Interviewer: The target is primosomal replication protein N from Betaproteobacteria: MSSTTLEANQLVIAGEVVQIAELRYTPAGIPLLSFTLQHISEKTEAGMQRRVECAVPVMAMGSIAEQHKHLKEGTRARAAGFLAKRSMKSTQLVLHITTLEII

The starting nanobody, numbered sequentially, is: QVQLQESGGGLVQAGGSLRLSCAASRSISNLLMENWYRQPPGMQRELVATILYFGMTDYADSVKGRFTISRDRARNTVYLQMNSLKPEDTGVYYCNAMVWSASGVALEQYWGQGTQVTVSS

Predicted structure:
Amino acid sequence: MSSTTLEANQLVIAGEVVQIAELRYTPAGIPLLSFTLQHISEKTEAGMQRRVECAVPVMAMGSIAEQHKHLKEGTRARAAGFLAKRSMKSTQLVLHITTLEII
Amino acid sequence: QVQLQESGGGLVQAGGSLRLSCAASRSISNLLMENWYRQPPGMQRELVATILYFGMTDYADSVKGRFTISRDRARNTVYLQMNSLKPEDTGVYYCNAMVWSASGVALEQYWGQGTQVTVSS
Repeated sequence: MSSTTLEANQLVIAGEVVQIAELRYTPAGIPLLSFTLQHISEKTEAGMQRRVECAVPVMAMGSIAEQHKHLKEGTRARAAGFLAKRSMKSTQLVLHITTLEII
Repeated sequence: QVQLQESGGGLVQAGGSLRLSCAASRSISNLLMENWYRQPPGMQRELVATILYFGMTDYADSVKGRFTISRDRARNTVYLQMNSLKPEDTGVYYCNAMVWSASGVALEQYWGQGTQVTVSS
């Protein structure tokens, strides 16, 4: 697909759901769901096997958040979305998801 | 610690306008969203307007089309422009900021002290 310069921003990651924040709503009822995906995998890098472990903060808004409002800690899931700053002045990133697949 | 201070309240006749300001004592790290709540006389505080950190806004049905929330990052100030005011809009208006904790797993809230808005018929 055609794109403008630097349009690529897509991340897919699987992990275990941990640390779900309390569900919040905007005045018109748009749900906001936040949690962390704990990822653990084994990768080959530079010819060597290594363990990769990271915690990815996730934000869901709107229909995706409504669909998963009953999400439980311990659920294994694959998330896809885009990275954005956690806030306008943060150096930390959060994954704003557009899909979440329970696995 | 961030302190929030509202201003701009007062007495206004129905149909009039007011602009509320909420100044933060410093820029807010890890901001998720800023809110305006109101508490009518004898009633519970209600959420009327939200602005998310990336600029998306949303409003309660009772004020939609009449109220506008906006942010001036340079002044660390959030505004609520209130037009076509009705007696039902009378109450104490509070600004609120929701901020991620340092650990990133909890939301913390900061509240202003409130400013009175009285709309006479």

Designer: All structures and effects of edits here are computed predictions, not measurements.

Interviewer: What happens with glycine 104 to tyrosine, in CDR3?

Designer: Predicted affinity is essentially unchanged. The glycine backbone hydrogen-bonds to target Arg86, whereas tyrosine rests against target Arg86 and Gln92. The new packing may just offset lost contacts, so the starting design stays.

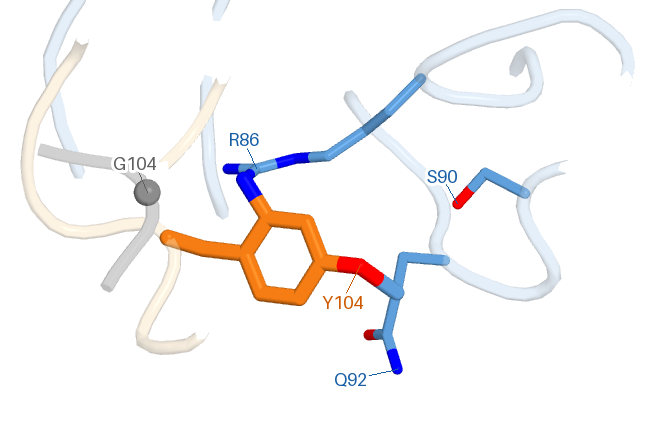
Glycine 104 to tyrosine near target Arg86, Ser90 and Gln92, with the old residue gray, the new orange and the target blue. The close-ups each come from a single predicted structure, whose polar contacts are dashed; the description keeps to bonds found in a majority of the models.

Interviewer: And glycine 104 to arginine, valine 105 to leucine and leucine 107 to tyrosine?

Designer: Predicted affinity decreases. Binder Val105 originally lies against target Gln19, but this variant has no reliable placement. Arginine might be repelled by target Arg86, though the edits cannot be separated.

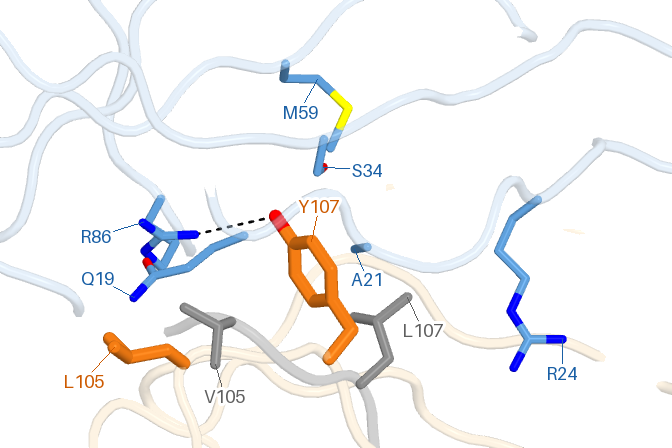
Leucine 107 to tyrosine and valine 105 to leucine, near target Gln19, Ala21 and Arg24.

Interviewer: What about asparagine 30 to tryptophan, leucine 52 to tyrosine and tryptophan 100 to aspartate?

Designer: A large predicted loss, with no dependable pose. Binder Trp100 covers target Ala21, Ser34, Met59 and Arg86, a surface that small, charged aspartate is unlikely to fill. The other edits add bulk beside target Ser87 and Met61, and could also contribute.

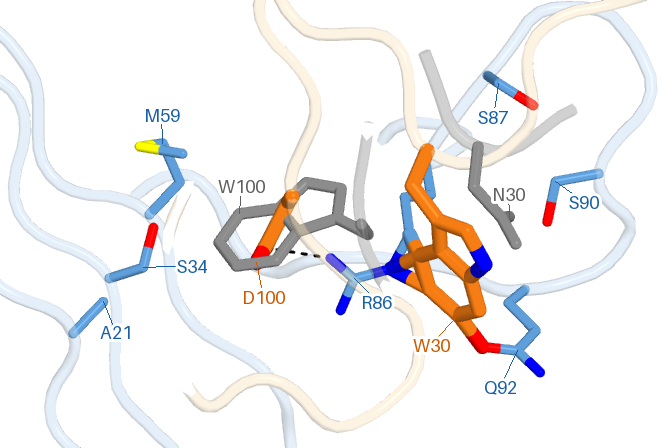
Tryptophan 100 to aspartate and asparagine 30 to tryptophan, near target Met59, Arg86 and Ser87.

Interviewer: How does leucine 107 to serine fare alone?

Designer: It is expected to enhance affinity, giving the best design so far. Leucine only grazes target Arg24, and serine only grazes target Ala21, so the benefit is probably indirect. Some contacts disappear, but binder Ser29 and Leu31 gain backbone hydrogen bonds to target Ser87, and binder Trp100 bonds to the backbone of target Arg86.

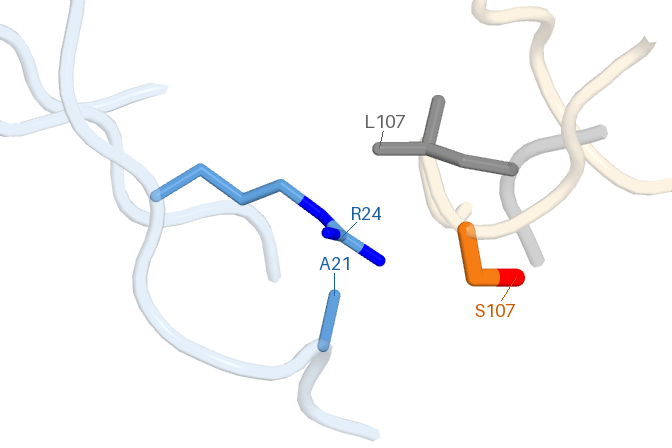
Leucine 107 to serine, near target Ala21 and Arg24.

Interviewer: Next, asparagine 30 to aspartate with methionine 98 to isoleucine?

Designer: Predicted affinity increases, and both edits are carried forward. In CDR1, asparagine hardly reaches target Ser87, while aspartate forms a salt bridge with target Arg86. Isoleucine keeps methionine's packing on target Arg24. Charge pairing is a plausible cause, but neither edit is tested alone.

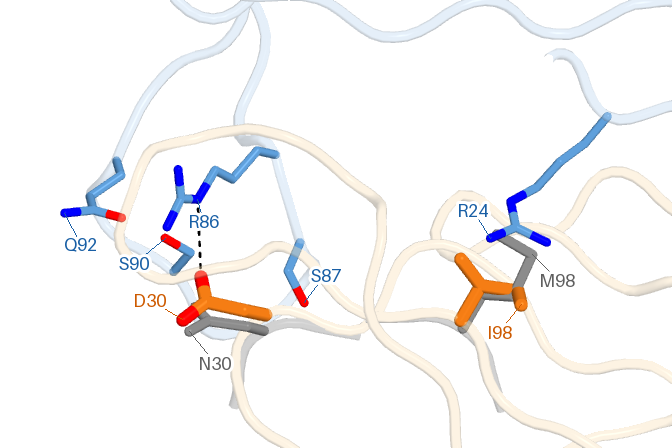
Asparagine 30 to aspartate and methionine 98 to isoleucine, near target Arg24, Arg86 and Ser87.

Interviewer: What of isoleucine 98 to threonine, glycine 104 to valine and valine 105 to histidine?

Designer: That scores far below the best design so far. Threonine still meets target Arg24, but binder position 104 loses its backbone bond to target Thr36, and position 105 leaves target Gln19, Ala21 and Ser34. The larger residues may keep CDR3 from lying along these strands.

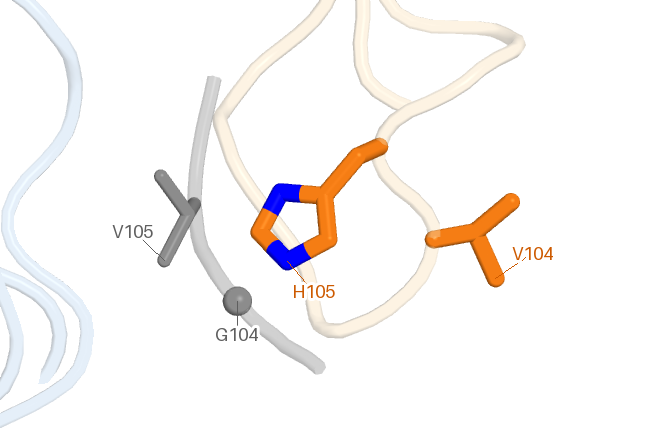
Valine 105 to histidine and glycine 104 to valine, with the old binder overlaid on the new pose.

Interviewer: Suppose serines 27, 101 and 103 all go to tyrosine?

Designer: This is expected to reduce affinity. Binder Tyr27 trades a hydrogen bond to target Lys89 for packing, and Tyr101 settles against target Gln19 and Ala21. Binder position 103 loses its bonds to target Gln19 and Thr36. The added aromatic surface apparently fails to repay the polar contacts.

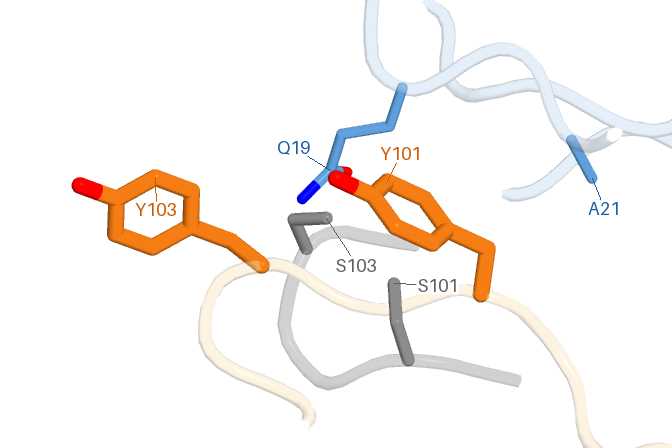
Serine 101 to tyrosine and serine 103 to tyrosine, near target Gln19 and Ala21, with the binders overlaid.

Interviewer: And aspartate 30 to asparagine, tryptophan 100 to phenylalanine and glutamine 109 to lysine?

Designer: Predicted affinity decreases sharply. The salt bridge to target Arg86 goes. Phenylalanine lacks the ring NH that lets tryptophan bond to that residue's backbone, and it loses the packing on target Met59 and Val94. Lysine brings positive charge close to target Arg24. Any of these could hurt.

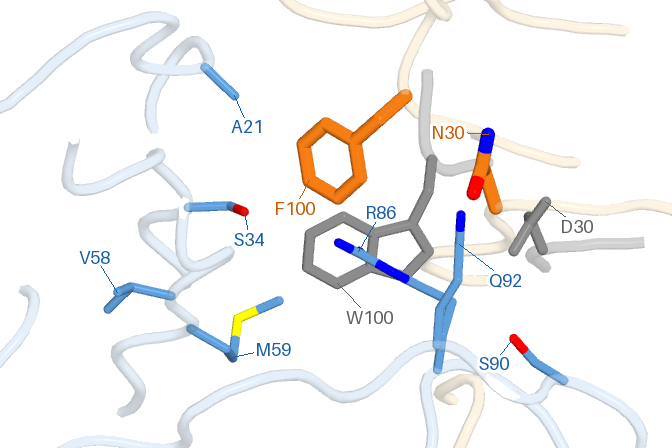
Tryptophan 100 to phenylalanine and aspartate 30 to asparagine, near target Ser34, Met59 and Arg86.

Interviewer: What does alanine 106 to asparagine do?

Designer: It brings a predicted loss. The alanine backbone bonds to target Ser34, while asparagine finds no lasting partner. Binder Ser103 and Gly104 also lose hydrogen bonds, and Asp30 its salt bridge, suggesting that the loops shift in this setting.

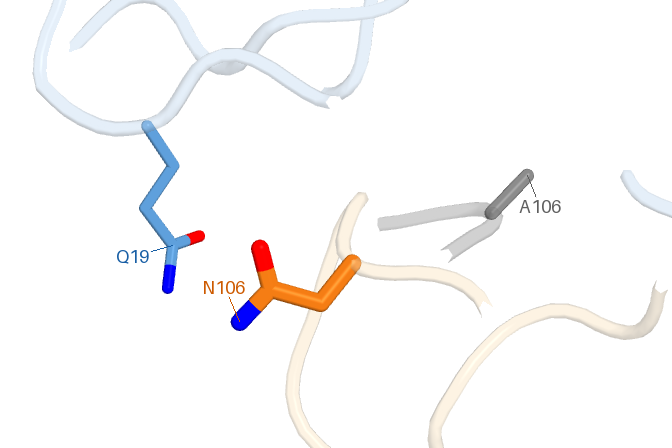
Alanine 106 to asparagine, near target Gln19, with the binders overlaid.

Interviewer: How about leucine 31 to aspartate with aspartate 58 to tryptophan?

Designer: The pair is predicted to be very damaging, and the binder sits differently. Binder Asp58, in CDR2, fits against target Thr26, Pro27 and Ala28 and hydrogen-bonds there; tryptophan retains only packing on Ala28. Binder Asp31 swaps a backbone bond to target Ser87 for a salt bridge to target Arg86, evidently not enough to compensate.

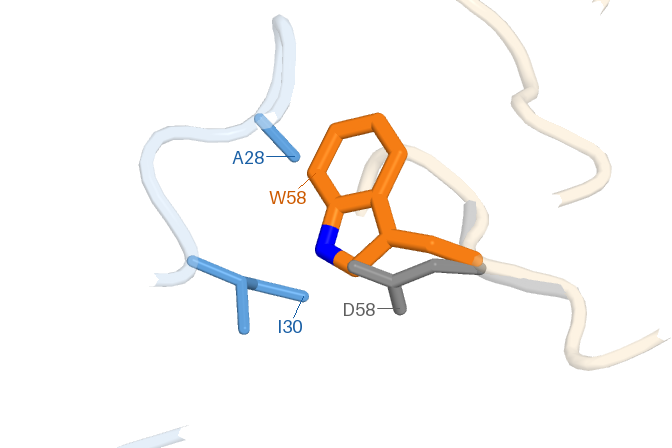
Aspartate 58 to tryptophan, near target Ala28 and Ile30, with the binders overlaid.

Interviewer: And valine 99 to alanine with alanine 102 to glycine?

Designer: They are predicted to be tolerated, without gain, and are not kept. Neither position touches the target consistently before or after, though binder Met33 loses its packing on target Leu32.

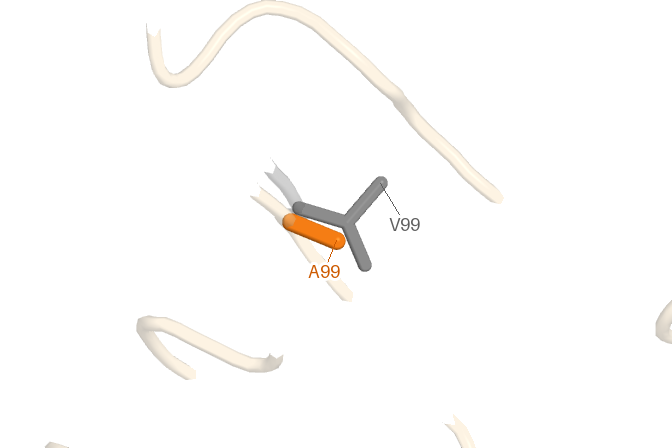
Valine 99 to alanine, with no target residue close enough to draw.

Interviewer: What about serine 27 to alanine, leucine 52 to serine and tyrosine 59 to phenylalanine?

Designer: A large predicted loss, and the pose becomes uncertain. Alanine cannot make serine's side-chain bond to target Lys89. Binder Leu52 only brushes target Leu32 and Met61, and Tyr59 only skims target Pro27 and Ala28, so the contacts explain little of the drop's size.

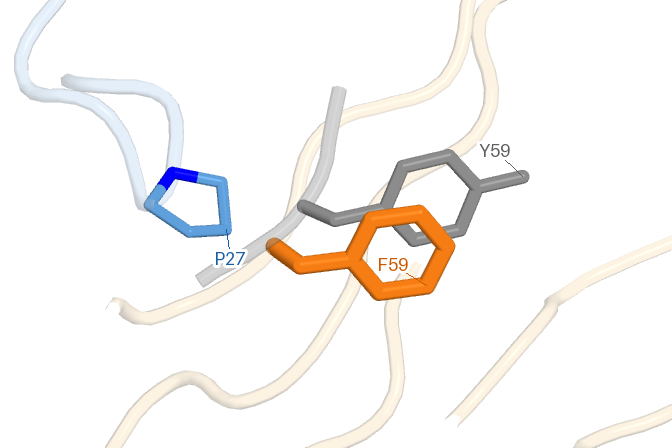
Tyrosine 59 to phenylalanine, near target Pro27.

Interviewer: Now methionine 56 to phenylalanine, alanine 106 to asparagine and glutamine 109 to aspartate?

Designer: This scores above the best design so far and replaces it. Where methionine scarcely meets target Met61, phenylalanine packs against both Met61 and Ile30, a hydrophobic patch suited to a ring. Binder Asp109 turns a glancing contact with target Arg24 into a salt bridge, although Asp30 loses its own. Binder Asn106 makes only faint contacts and was unfavorable alone, so the other edits are likelier contributors.

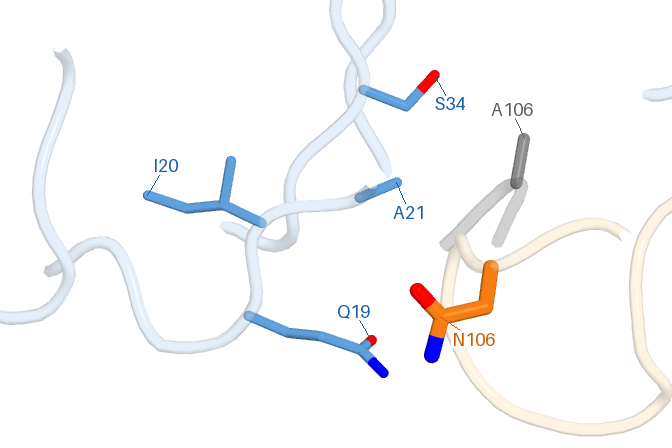
Alanine 106 to asparagine, near target Gln19, Ile20, Ala21 and Ser34.

Interviewer: What follows from serine 29 to aspartate, leucine 31 to valine and alanine 102 to glycine?

Designer: Predicted affinity holds level, so nothing is adopted. The backbone bond to target Ser87 passes from binder position 31 to 29. Binder Gly102 gains one to target Arg86, while other CDR3 backbone bonds vanish. The exchanges seem to cancel.

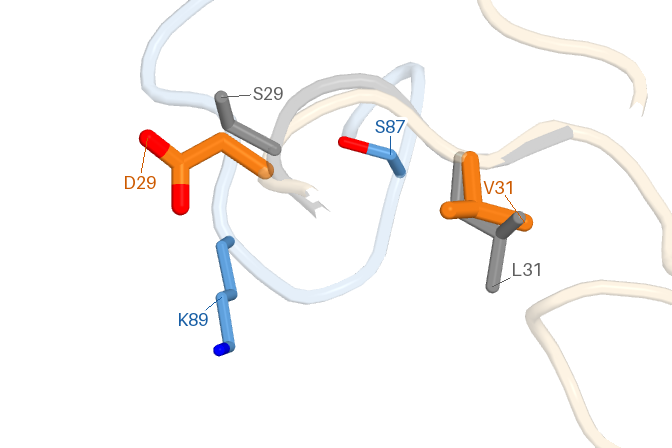
Serine 29 to aspartate and leucine 31 to valine, near target Ser87 and Lys89.

Interviewer: And leucine 32 to phenylalanine with alanine 102 to glycine?

Designer: The pair is predicted to be neutral and is left out. Phenylalanine reaches target Leu32 and Met59, where leucine makes little contact, and glycine again bonds to target Arg86. But binder Trp100 loses its packing on target Ser34 and Met59, perhaps because the rings compete for space.

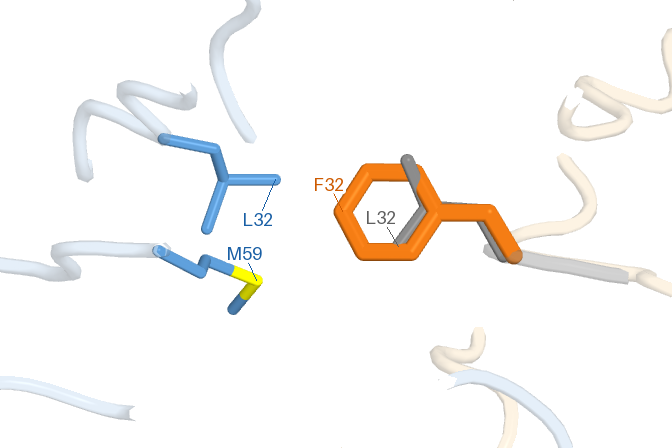
Binder leucine 32 to phenylalanine, near target Leu32 and Met59.

Interviewer: What about valine 99 to alanine alone?

Designer: Predicted affinity decreases steeply. Neither residue has a steady target contact, yet backbone bonds from binder Leu31, Ser101 and Val105 disappear, and Asp109 lies near the like-charged target Glu22. Valine may support this version of the loop. The same edit was tolerated alongside Gly102 in an earlier design, so context appears to matter.

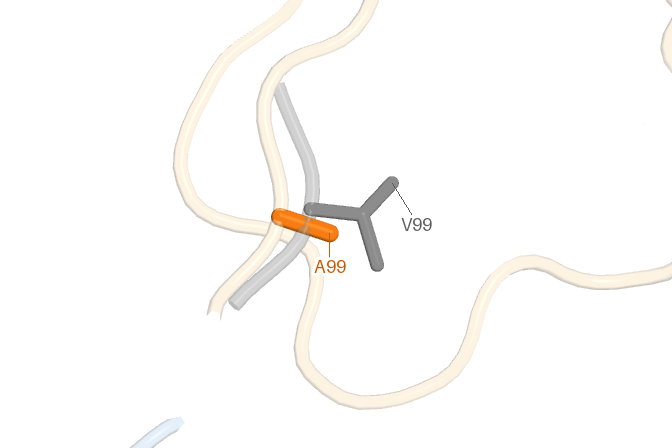
Valine 99 to alanine, shown without target residues because none is nearby.

Interviewer: And alanine 102 to glycine by itself?

Designer: It scores level with the best design so far, which stays. Glycine takes over binder Ser101's backbone bond to target Arg86, while binder Val105 loses its bond to target Gln19.

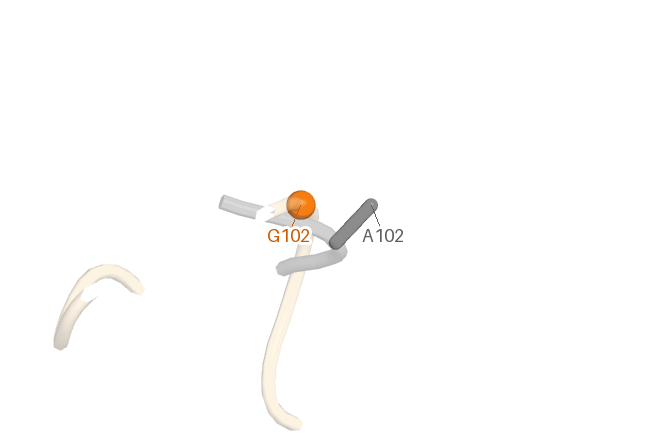
Alanine 102 to glycine, with no target residue near enough to show.

Interviewer: How does leucine 52 to glutamate fare?

Designer: It is predicted to be severely damaging, leaving no trustworthy pose. Leucine now nestles against target Leu32 and Met61, and burying a carboxylate there would probably be costly. The variants with serine or tyrosine here also fared badly, though alongside other edits.

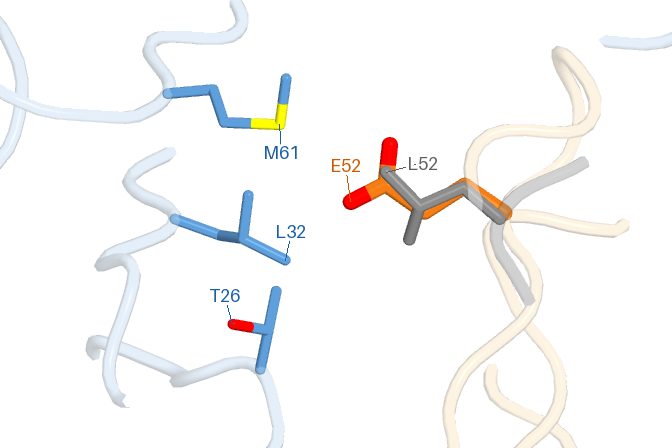
Leucine 52 to glutamate, near target Thr26, Leu32 and Met61.

Interviewer: And isoleucine 98 to methionine with valine 105 to isoleucine?

Designer: A large predicted loss. Methionine still packs on target Arg24. Binder Ile105 keeps valine's contacts with target Ser34, Phe35 and Pro57, but loses those with Ala21 and Gln19, including the backbone bond. The site may be too snug for an extra carbon, though that edit is not isolated.

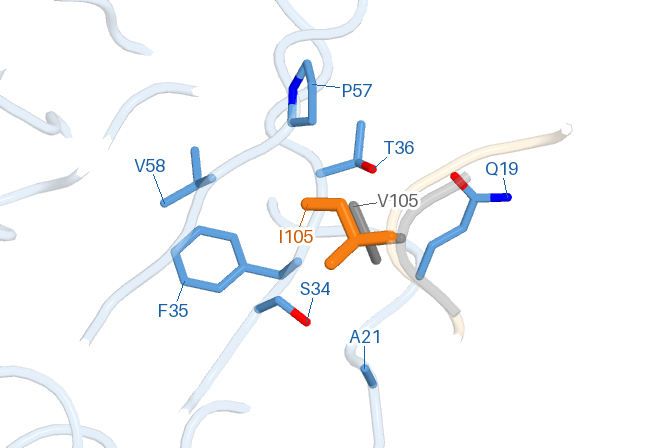
Valine 105 to isoleucine, near target Gln19, Ala21, Ser34, Phe35 and Pro57.

Interviewer: Which design is best overall?

Designer: The one carrying Asp30, Phe56, Ile98, Asn106, Ser107 and Asp109. Its predicted affinity is far above the start's, with a confidently modelled interface.

Its sequence is: QVQLQESGGGLVQAGGSLRLSCAASRSISDLLMENWYRQPPGMQRELVATILYFGFTDYADSVKGRFTISRDRARNTVYLQMNSLKPEDTGVYYCNAIVWSASGVNSEDYWGQGTQVTVSS

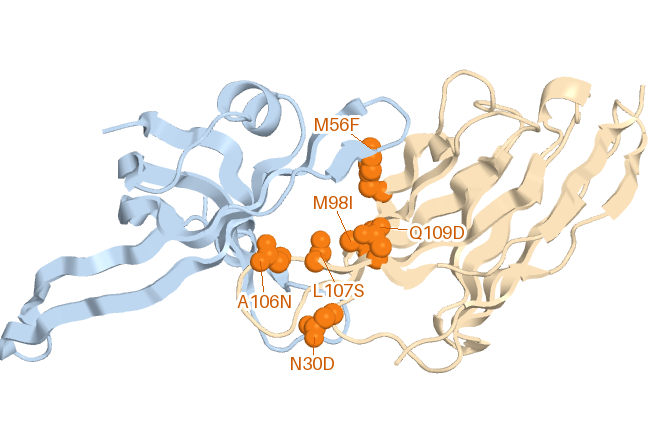
The final complex, with the target pale blue, the binder pale orange and the changed side chains as orange spheres.

Interviewer: What does this target want from a binder?

Designer: The predictions favor hydrophobic side chains over target Ile30, Leu32 and Met61, supplied by binder Leu52 and Phe56. They favor large aromatics around target Arg86: binder Trp100 also covers target Met59, and Tyr53 lies along target Lys85 to Met88. Small polar residues suit the edges, with binder Asp58 at target Thr26 to Ala28 and Ser27 at target Lys89. Target Arg24 is matched by binder Ile98 for packing, Ser107 for hydrogen bonding and Asp109 for charge, while compact Val105 fits between target Gln19 and Pro57.

They disfavor charge at binder position 52 and trimming Val99 alone. From combined edits, they also caution against replacing Trp100, adding bulk at 58 or 105, and placing positive charge near the target's arginines.